The binder covers a surface of the Antitoxin SocA-like Panacea domain-containing protein where helices meet a stretch rich in aromatic and acidic residues near the chain's end. It is a helical minibinder of 80 residues. Every structure and binding outcome here comes from computation, and none from measurement.

Target sequence: MEKILNVAEYIFKEYYRVTGELIDEMKLQKLLYFSQRETLAILNKPLFNEEFEGWKYGPISRGVRTVFTKDGINTDTEDIKSESKYIINNIILEYGSLASWKLSKISHKEVSWLNSRKDLKDGENGNRKIKLEDIKEDAKKVKPYDHVWDMYYDEFEDVIQ

Starting binder: MSKREQYLELVERVKAAARAKNPNLDEHEFYVAFLAALQEATGFGEKFREEVLRGMSLEELKEALDAHITIILARIDAEE

A model of the two together, with the target as the first chain:
Amino acid sequence: MEKILNVAEYIFKEYYRVTGELIDEMKLQKLLYFSQRETLAILNKPLFNEEFEGWKYGPISRGVRTVFTKDGINTDTEDIKSESKYIINNIILEYGSLASWKLSKISHKEVSWLNSRKDLKDGENGNRKIKLEDIKEDAKKVKPYDHVWDMYYDEFEDVIQ
Amino acid sequence: MSKREQYLELVERVKAAARAKNPNLDEHEFYVAFLAALQEATGFGEKFREEVLRGMSLEELKEALDAHITIILARIDAEE
Repeated sequence: MEKILNVAEYIFKEYYRVTGELIDEMKLQKLLYFSQRETLAILNKPLFNEEFEGWKYGPISRGVRTVFTKDGINTDTEDIKSESKYIINNIILEYGSLASWKLSKISHKEVSWLNSRKDLKDGENGNRKIKLEDIKEDAKKVKPYDHVWDMYYDEFEDVIQ
Repeated sequence: MSKREQYLELVERVKAAARAKNPNLDEHEFYVAFLAALQEATGFGEKFREEVLRGMSLEELKEALDAHITIILARIDAEE
């Protein structure tokens, strides 16, 4: 189990390493959400226990927002596990290059975000907590590792050749 | 044989195949080939293009390989 601020610092540094660009807060917040969703999809366990809120712009962690700067996460952080890095790196590679409008489109279709926004009008401010169970529901739609169970010994040789 | 054992056998065969394909690879190139082949065989981490892998240090490659294996084993255990 990771602390969200350590994950946020890792995403900030790794995004810069991969792209050469400093990540803005809105993209960082989206990659945090997708990292949590991915970990639930793969391991049926959360990456971190801190909760998101359903803001009009998407899922937001207040803890991350309060320490985010354009130059990094402005607090002491610790390194994260190699397993967490591997999952997060997949998210950065998959979603990191997408335009902000596409990331917003994806996040606005999430059951987790929609349920936190219930009875709010489009564009209305809101800050209800996003339930972990709703993120788990969205995680069921992600299929990152479909052929792990179906891998057979003979099929492996074809992949290598 | 258990799914866990099948996966570990897959890992060993991918390792052997990567070595046999280029037996004189330096250690860095060997781990790039090994991790790339394992990612392709499992579908896990396929977004790591070869150029991304080649940009990683040897220590980073070893950590990523161990992470790949640990995560897949944990997923297998969670499904059983």

At the start, the binder's fourth helix lies against the target's S82, E83, Y86 and I87, while its R75 reaches the backbone of target A41 and I42. The loop after the second helix touches target Y86, N90, L93 and E94, and the first helix rests on target Y153, F156 and I160. Mutations always refer to the binder, and each trial is built on and compared with the best design so far.

## Trial 1: G45M and A67K

The predicted effect is strongly negative. Binder G45 originally grazes target Y86 and N90, and A67 sits against target S82, E83 and Y86. With longer side chains at both sites, no reliable binding pose emerges. Crowding is plausible, but either mutation could be responsible.

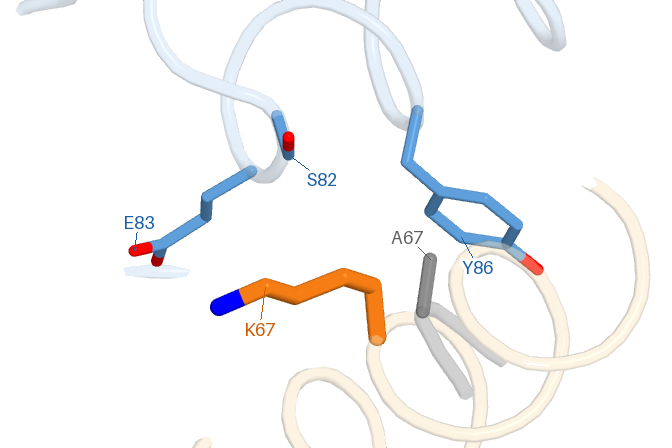
A67K beside target S82, E83 and Y86, with the old side chain gray, the new one orange and target residues blue. Dashes in these pictures mark polar contacts in a single prediction; the description keeps to bonds found in a majority of the models.

## Trial 2: G45F, E63R and R75Y

These mutations have a large negative predicted effect, and the binder cannot be placed with confidence. They put a ring at glycine 45, reverse a charge near target S82, and remove the arginine that hydrogen-bonds to the backbone of target A41 and I42. Their shares cannot be separated.

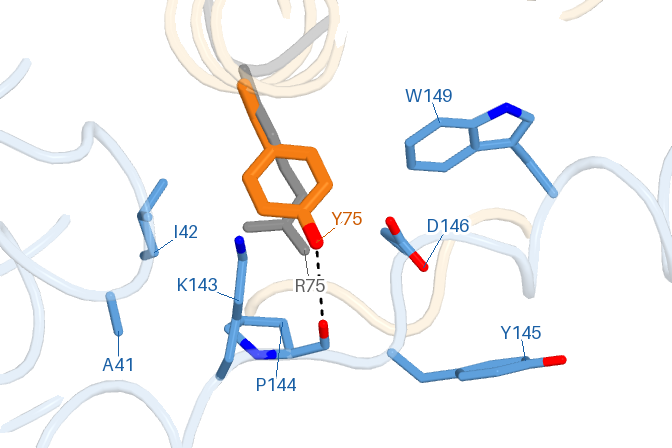
R75Y with target A41, I42, K143 to D146 and W149.

## Trial 3: E40F, A41Q and A64L

The result is sharply negative in the prediction. Before mutation, binder E40 touches target V159, binder A41 touches F156, and binder A64 touches Y86. All the replacements are bulkier and may not fit, though without a dependable pose this remains a guess.

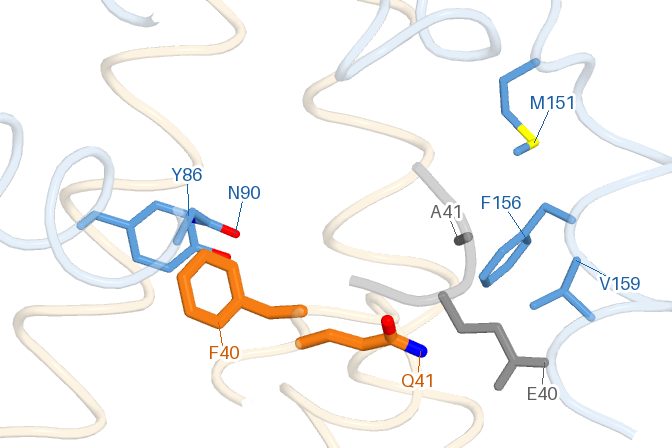
A41Q and E40F, overlaid on the earlier pose, with target Y86, N90, M151, F156 and V159.

## Trial 4: A78L

Here the predicted effect is positive. Binder A78, near the end of the fourth helix, has no consistent target contact, whereas leucine reaches target L43. Leucine suits a helix, and it probably helps by covering a nonpolar side chain that alanine is too short to meet. A78L is carried forward.

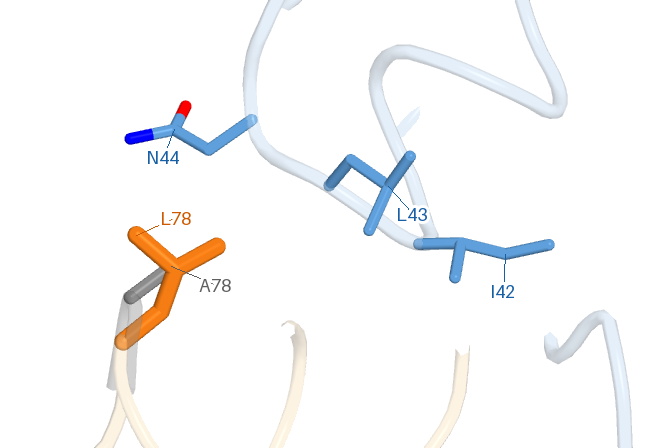
A78L with target I42, L43 and N44.

## Trial 5: I71K and L78W

The pair is predicted to have a strongly negative effect. Binder I71 normally nestles against target E83, Y86 and I87, and L78 against L43, but the variant has no trustworthy pose. Lysine may bury a charge among nonpolar groups, or tryptophan may be too large.

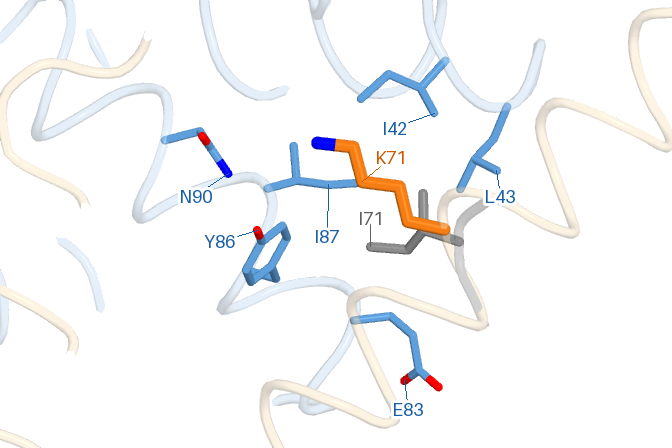
I71K, overlaid on the earlier pose, with target I42, L43, E83, Y86, I87 and N90.

## Trial 6: E9D, T42V and G45D

A large negative effect is predicted. Binder V42 packs against target Y145 and V148, which threonine only brushes, but neither new aspartate makes a steady contact. The pose shifts: binder F44 loses its packing on target I42 and its backbone hydrogen bond to Y86, F48 leaves Y86, and E40 approaches the like-charged target E155. These changes appear to outweigh a new hydrogen bond from binder H68 to Y86.

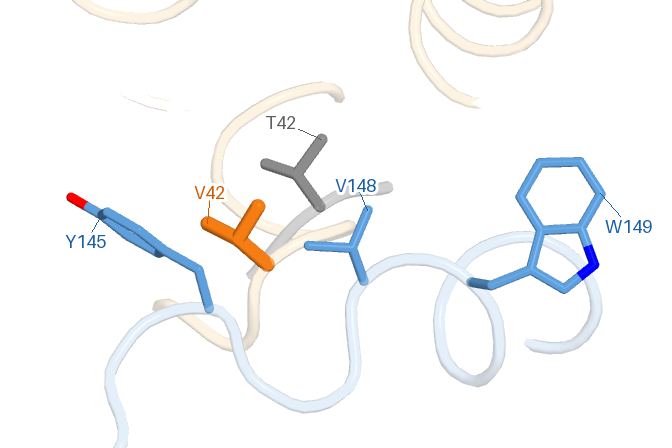
T42V with target Y145, V148 and W149.

## Trial 7: R75L

On its own, this mutation has a strongly negative predicted effect and leaves no convincing pose. Arginine donates hydrogen bonds to the backbone of target A41 and I42, which leucine cannot do. Those bonds probably anchor the fourth helix.

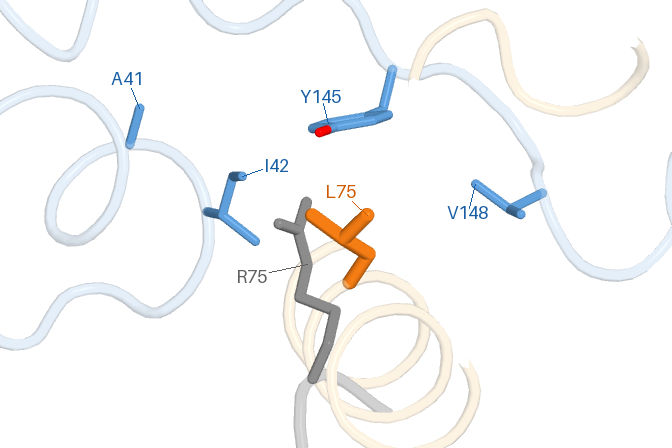
R75L with target A41, I42, Y145 and V148.

## Trial 8: A74P

The predicted effect is negative by a wide margin. Binder A74 only brushes target L43, yet with proline the complex cannot be modelled reliably. Proline lacks the backbone NH that a helix needs, so it likely distorts the helix carrying binder I71 and R75.

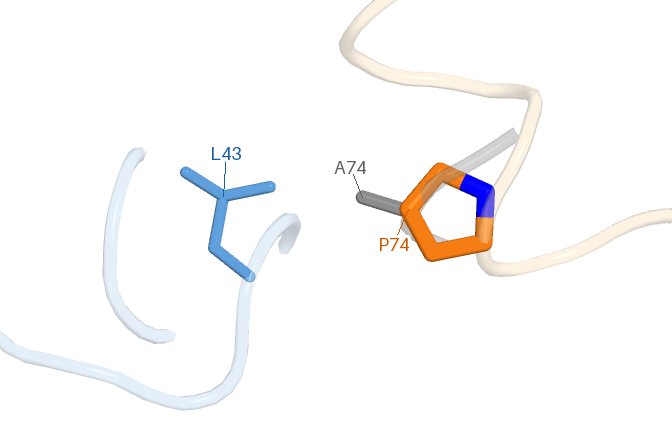
A74P with target L43.

## Trial 9: F44Y

The predicted effect is essentially neutral. Tyrosine keeps this loop position against target I42 and Y86 and adds N90 and P144, but loses Y145 and the backbone hydrogen bond to Y86. Elsewhere, binder E63 and H68 gain hydrogen bonds to target S82 and Y86, respectively. Gains and losses seem to cancel, and F44 stays.

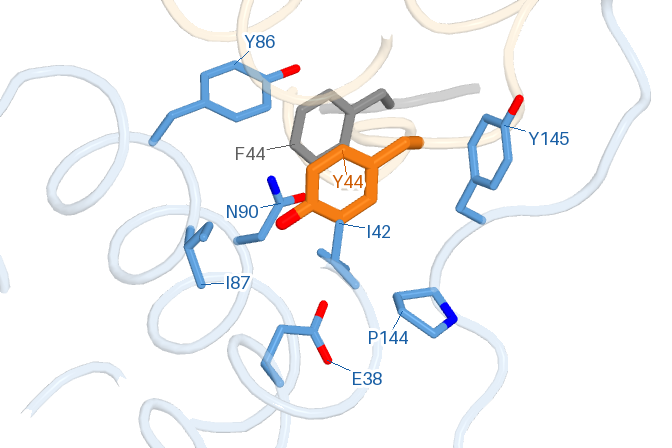
F44Y with target E38, I42, Y86, I87, N90, P144 and Y145.

## Trial 10: A67R

Arginine has a large negative predicted effect here. Binder A67 fits against target S82, E83 and Y86, and replacing it is enough to lose any confident pose. Although target E83 offers an opposite charge, there is probably too little room for so long a side chain.

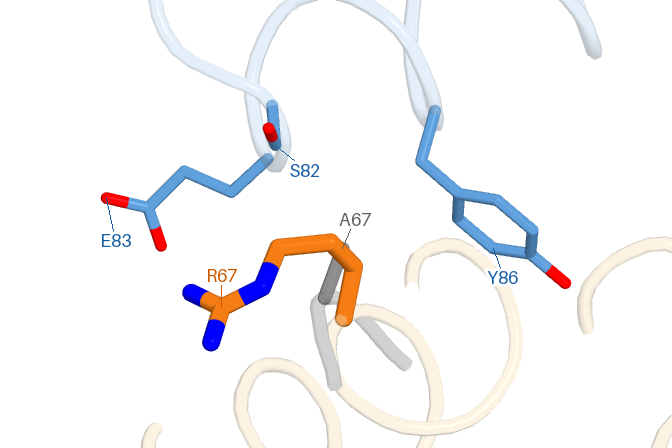
A67R with target S82, E83 and Y86.

## Trial 11: E46K and I72Y

Together these have a positive predicted effect. Binder I72 touches only target Y145, while tyrosine also packs against H147 and W149 and hydrogen-bonds to both and to the backbone of D146. A ring tipped with a hydroxyl suits this aromatic, polar patch. Binder K46 merely grazes target N90.

Binder A41 and T42 also gain backbone hydrogen bonds to target W149 and D146, respectively, while F44 loses its bond to Y86. The tyrosine is the likelier contributor, but it is not tested alone. Both mutations are kept.

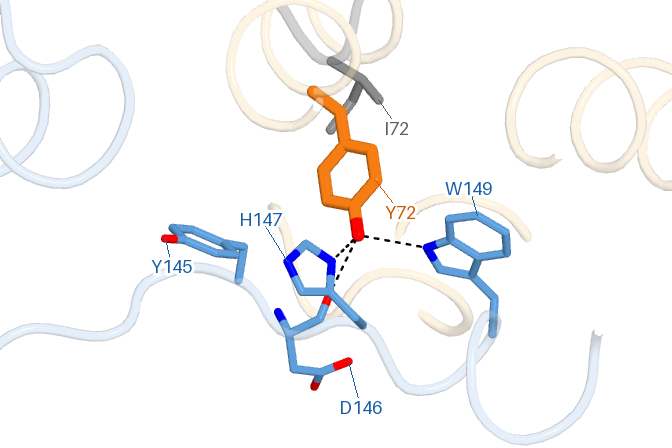
I72Y with target Y145, D146, H147 and W149.

## Trial 12: F44I, Y72R and E79M

The prediction shows a strongly negative effect, with no credible pose. The mutations remove the binder's ring against target I42, Y86 and Y145, its tyrosine at H147 and W149, and the hydrogen bond from its E79 to H147. Losing the tyrosine's network is a reasonable but unproven explanation.

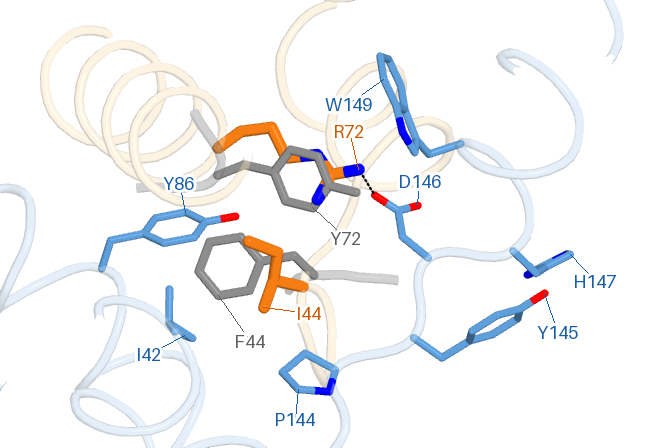
Y72R and F44I with target I42, Y86, P144 to H147 and W149.

## Trial 13: Q6R, F44L and K47H

This combination is positive in its predicted effect. Binder R6 keeps glutamine's packing on target W149 and Y153 and adds a salt bridge to D150, while binder K3 loses its own bridge to D150. Binder L44 holds target I42 and Y86 but gives up Y145, so an aromatic ring is evidently not essential there.

Binder H47 retains lysine's contacts with target L93 and E94, and adds packing and a backbone hydrogen bond to N90. Binder R75 gains a hydrogen bond to target N44. No single mutation can be credited, and all three are carried forward.

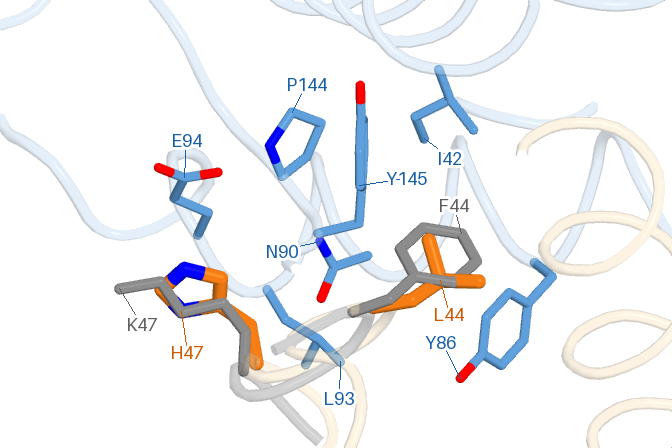
F44L and K47H with target I42, Y86, N90, L93, E94, P144 and Y145.

## Trial 14: G45N, H47N and E79V

Overall, the predicted effect is strongly negative. Binder N45 hydrogen-bonds to the backbone of target Y86, and N47 adds a hydrogen bond to N90. However, V79 loses glutamate's hold on target H147, and binder R75 loses its packing on I42 and its bond to N44. These losses, or strain from replacing a flexible loop glycine, may outweigh the new bonds.

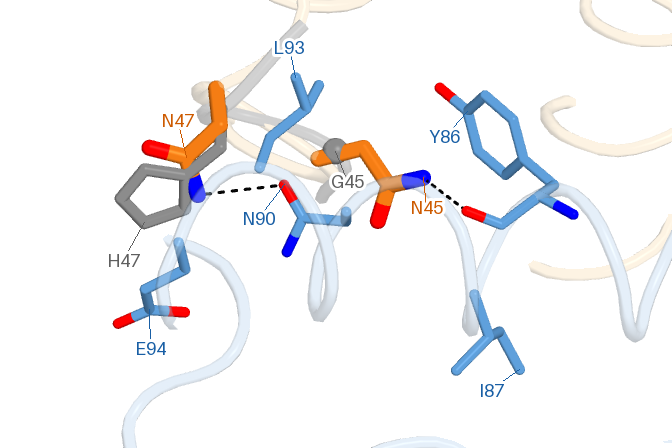
H47N and G45N with target Y86, I87, N90, L93 and E94.

## Trial 15: L35V, A67N and E79I

The predicted effect is negative. Binder N67 keeps alanine's contacts and hydrogen-bonds to target S82, but V35 loses a light touch on Y86, and I79 no longer engages H147. Hydrogen bonds from binder T42 and Y72 to target D146, and from R75 to N44, also disappear, which may explain the decline.

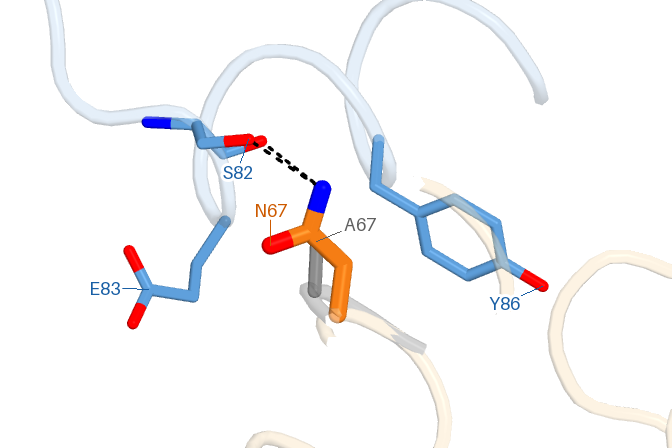
A67N with target S82, E83 and Y86.

## Trial 16: A41D and A67G

For this pair, the predicted effect is negative. Binder D41, like the alanine before it, only skims target D146 and W149, but brings a negative charge near D146. Binder G67 loses most of alanine's packing on target S82, E83 and Y86, and glycine tends to weaken helices. Either could matter, and a new salt bridge from binder E63 to target K85 does not compensate.

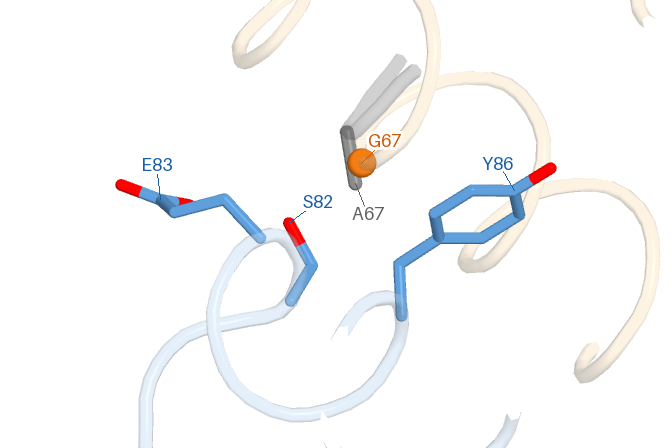
A67G with target S82, E83 and Y86.

## Trial 17: R75E

Reversing this charge has a large negative predicted effect. Glutamate hydrogen-bonds to target Y145 and H147, but loses arginine's bonds to N44 and the backbone of I42. Like leucine, it has no side-chain donor for a backbone carbonyl, which supports the idea that this site needs one.

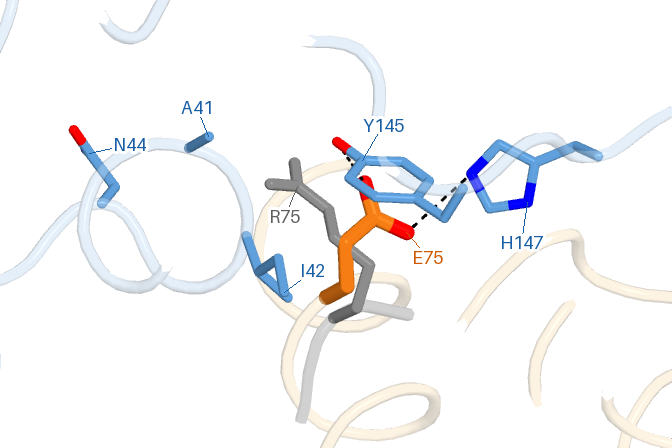
R75E with target A41, I42, N44, Y145 and H147.

## Trial 18: G43F, K46R and A67L

A strongly negative effect is predicted, and the binder's placement becomes uncertain. Binder G43 originally lies lightly against target P144, Y145 and D146, K46 grazes N90 and K143, and A67 sits against S82, E83 and Y86. Added bulk at 43 or 67 seems the likeliest cause.

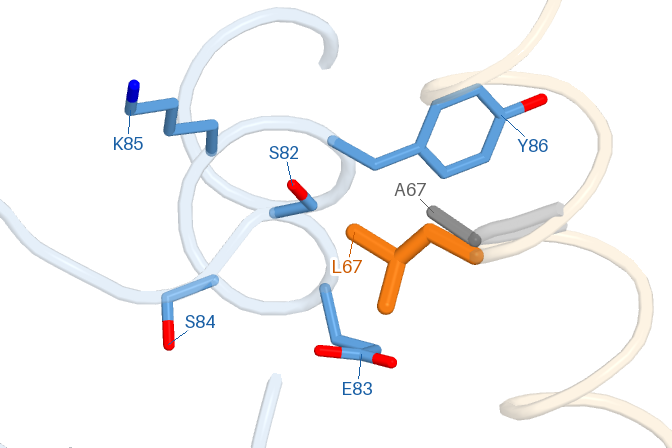
A67L, overlaid on the earlier pose, with target S82 to Y86.

## What the target wants from a binder

The best design overall comes from trial 13 and carries Q6R, F44L, E46K, K47H, I72Y and A78L. Its interface is modelled with confidence, and its predicted binding is far better than that of the starting design.

Final binder: MSKRERYLELVERVKAAARAKNPNLDEHEFYVAFLAALQEATGLGKHFREEVLRGMSLEELKEALDAHITIYLARIDLEE

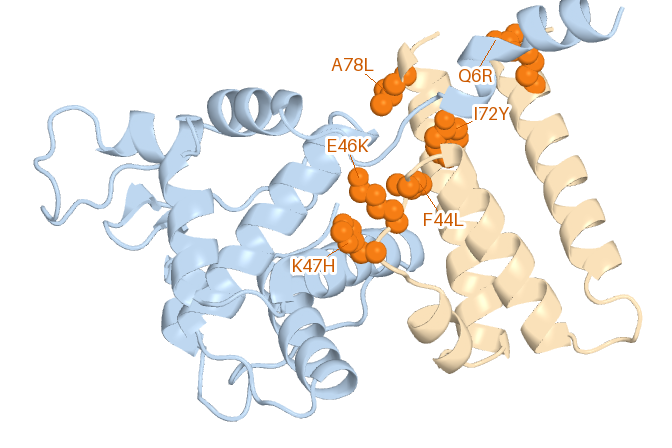
The final complex, with the target pale blue, the binder pale orange and side chains that differ from the start as orange spheres.

The predictions favor close packing around target Y86, supplied by binder L44, F48, A64, A67, H68 and I71. Binder position 44 accepts leucine, phenylalanine or tyrosine, while 67 does best with alanine among the residues tried. At target I42, L43 and N44, the predictions favor arginine at binder 75 for hydrogen bonding and leucine at 78 for nonpolar cover.

With less certainty, because the mutations came in groups, they favor binder Y72 and E79 as hydrogen-bonding partners around target H147, R6 beside W149 and D150, and H47 against N90.

They weigh against proline in the fourth helix, a long side chain at binder 67, and loss of the arginine at 75. Replacing the binder's loop glycines 43 and 45 or putting a charge at 71 also looks risky, though each is tested only alongside other mutations.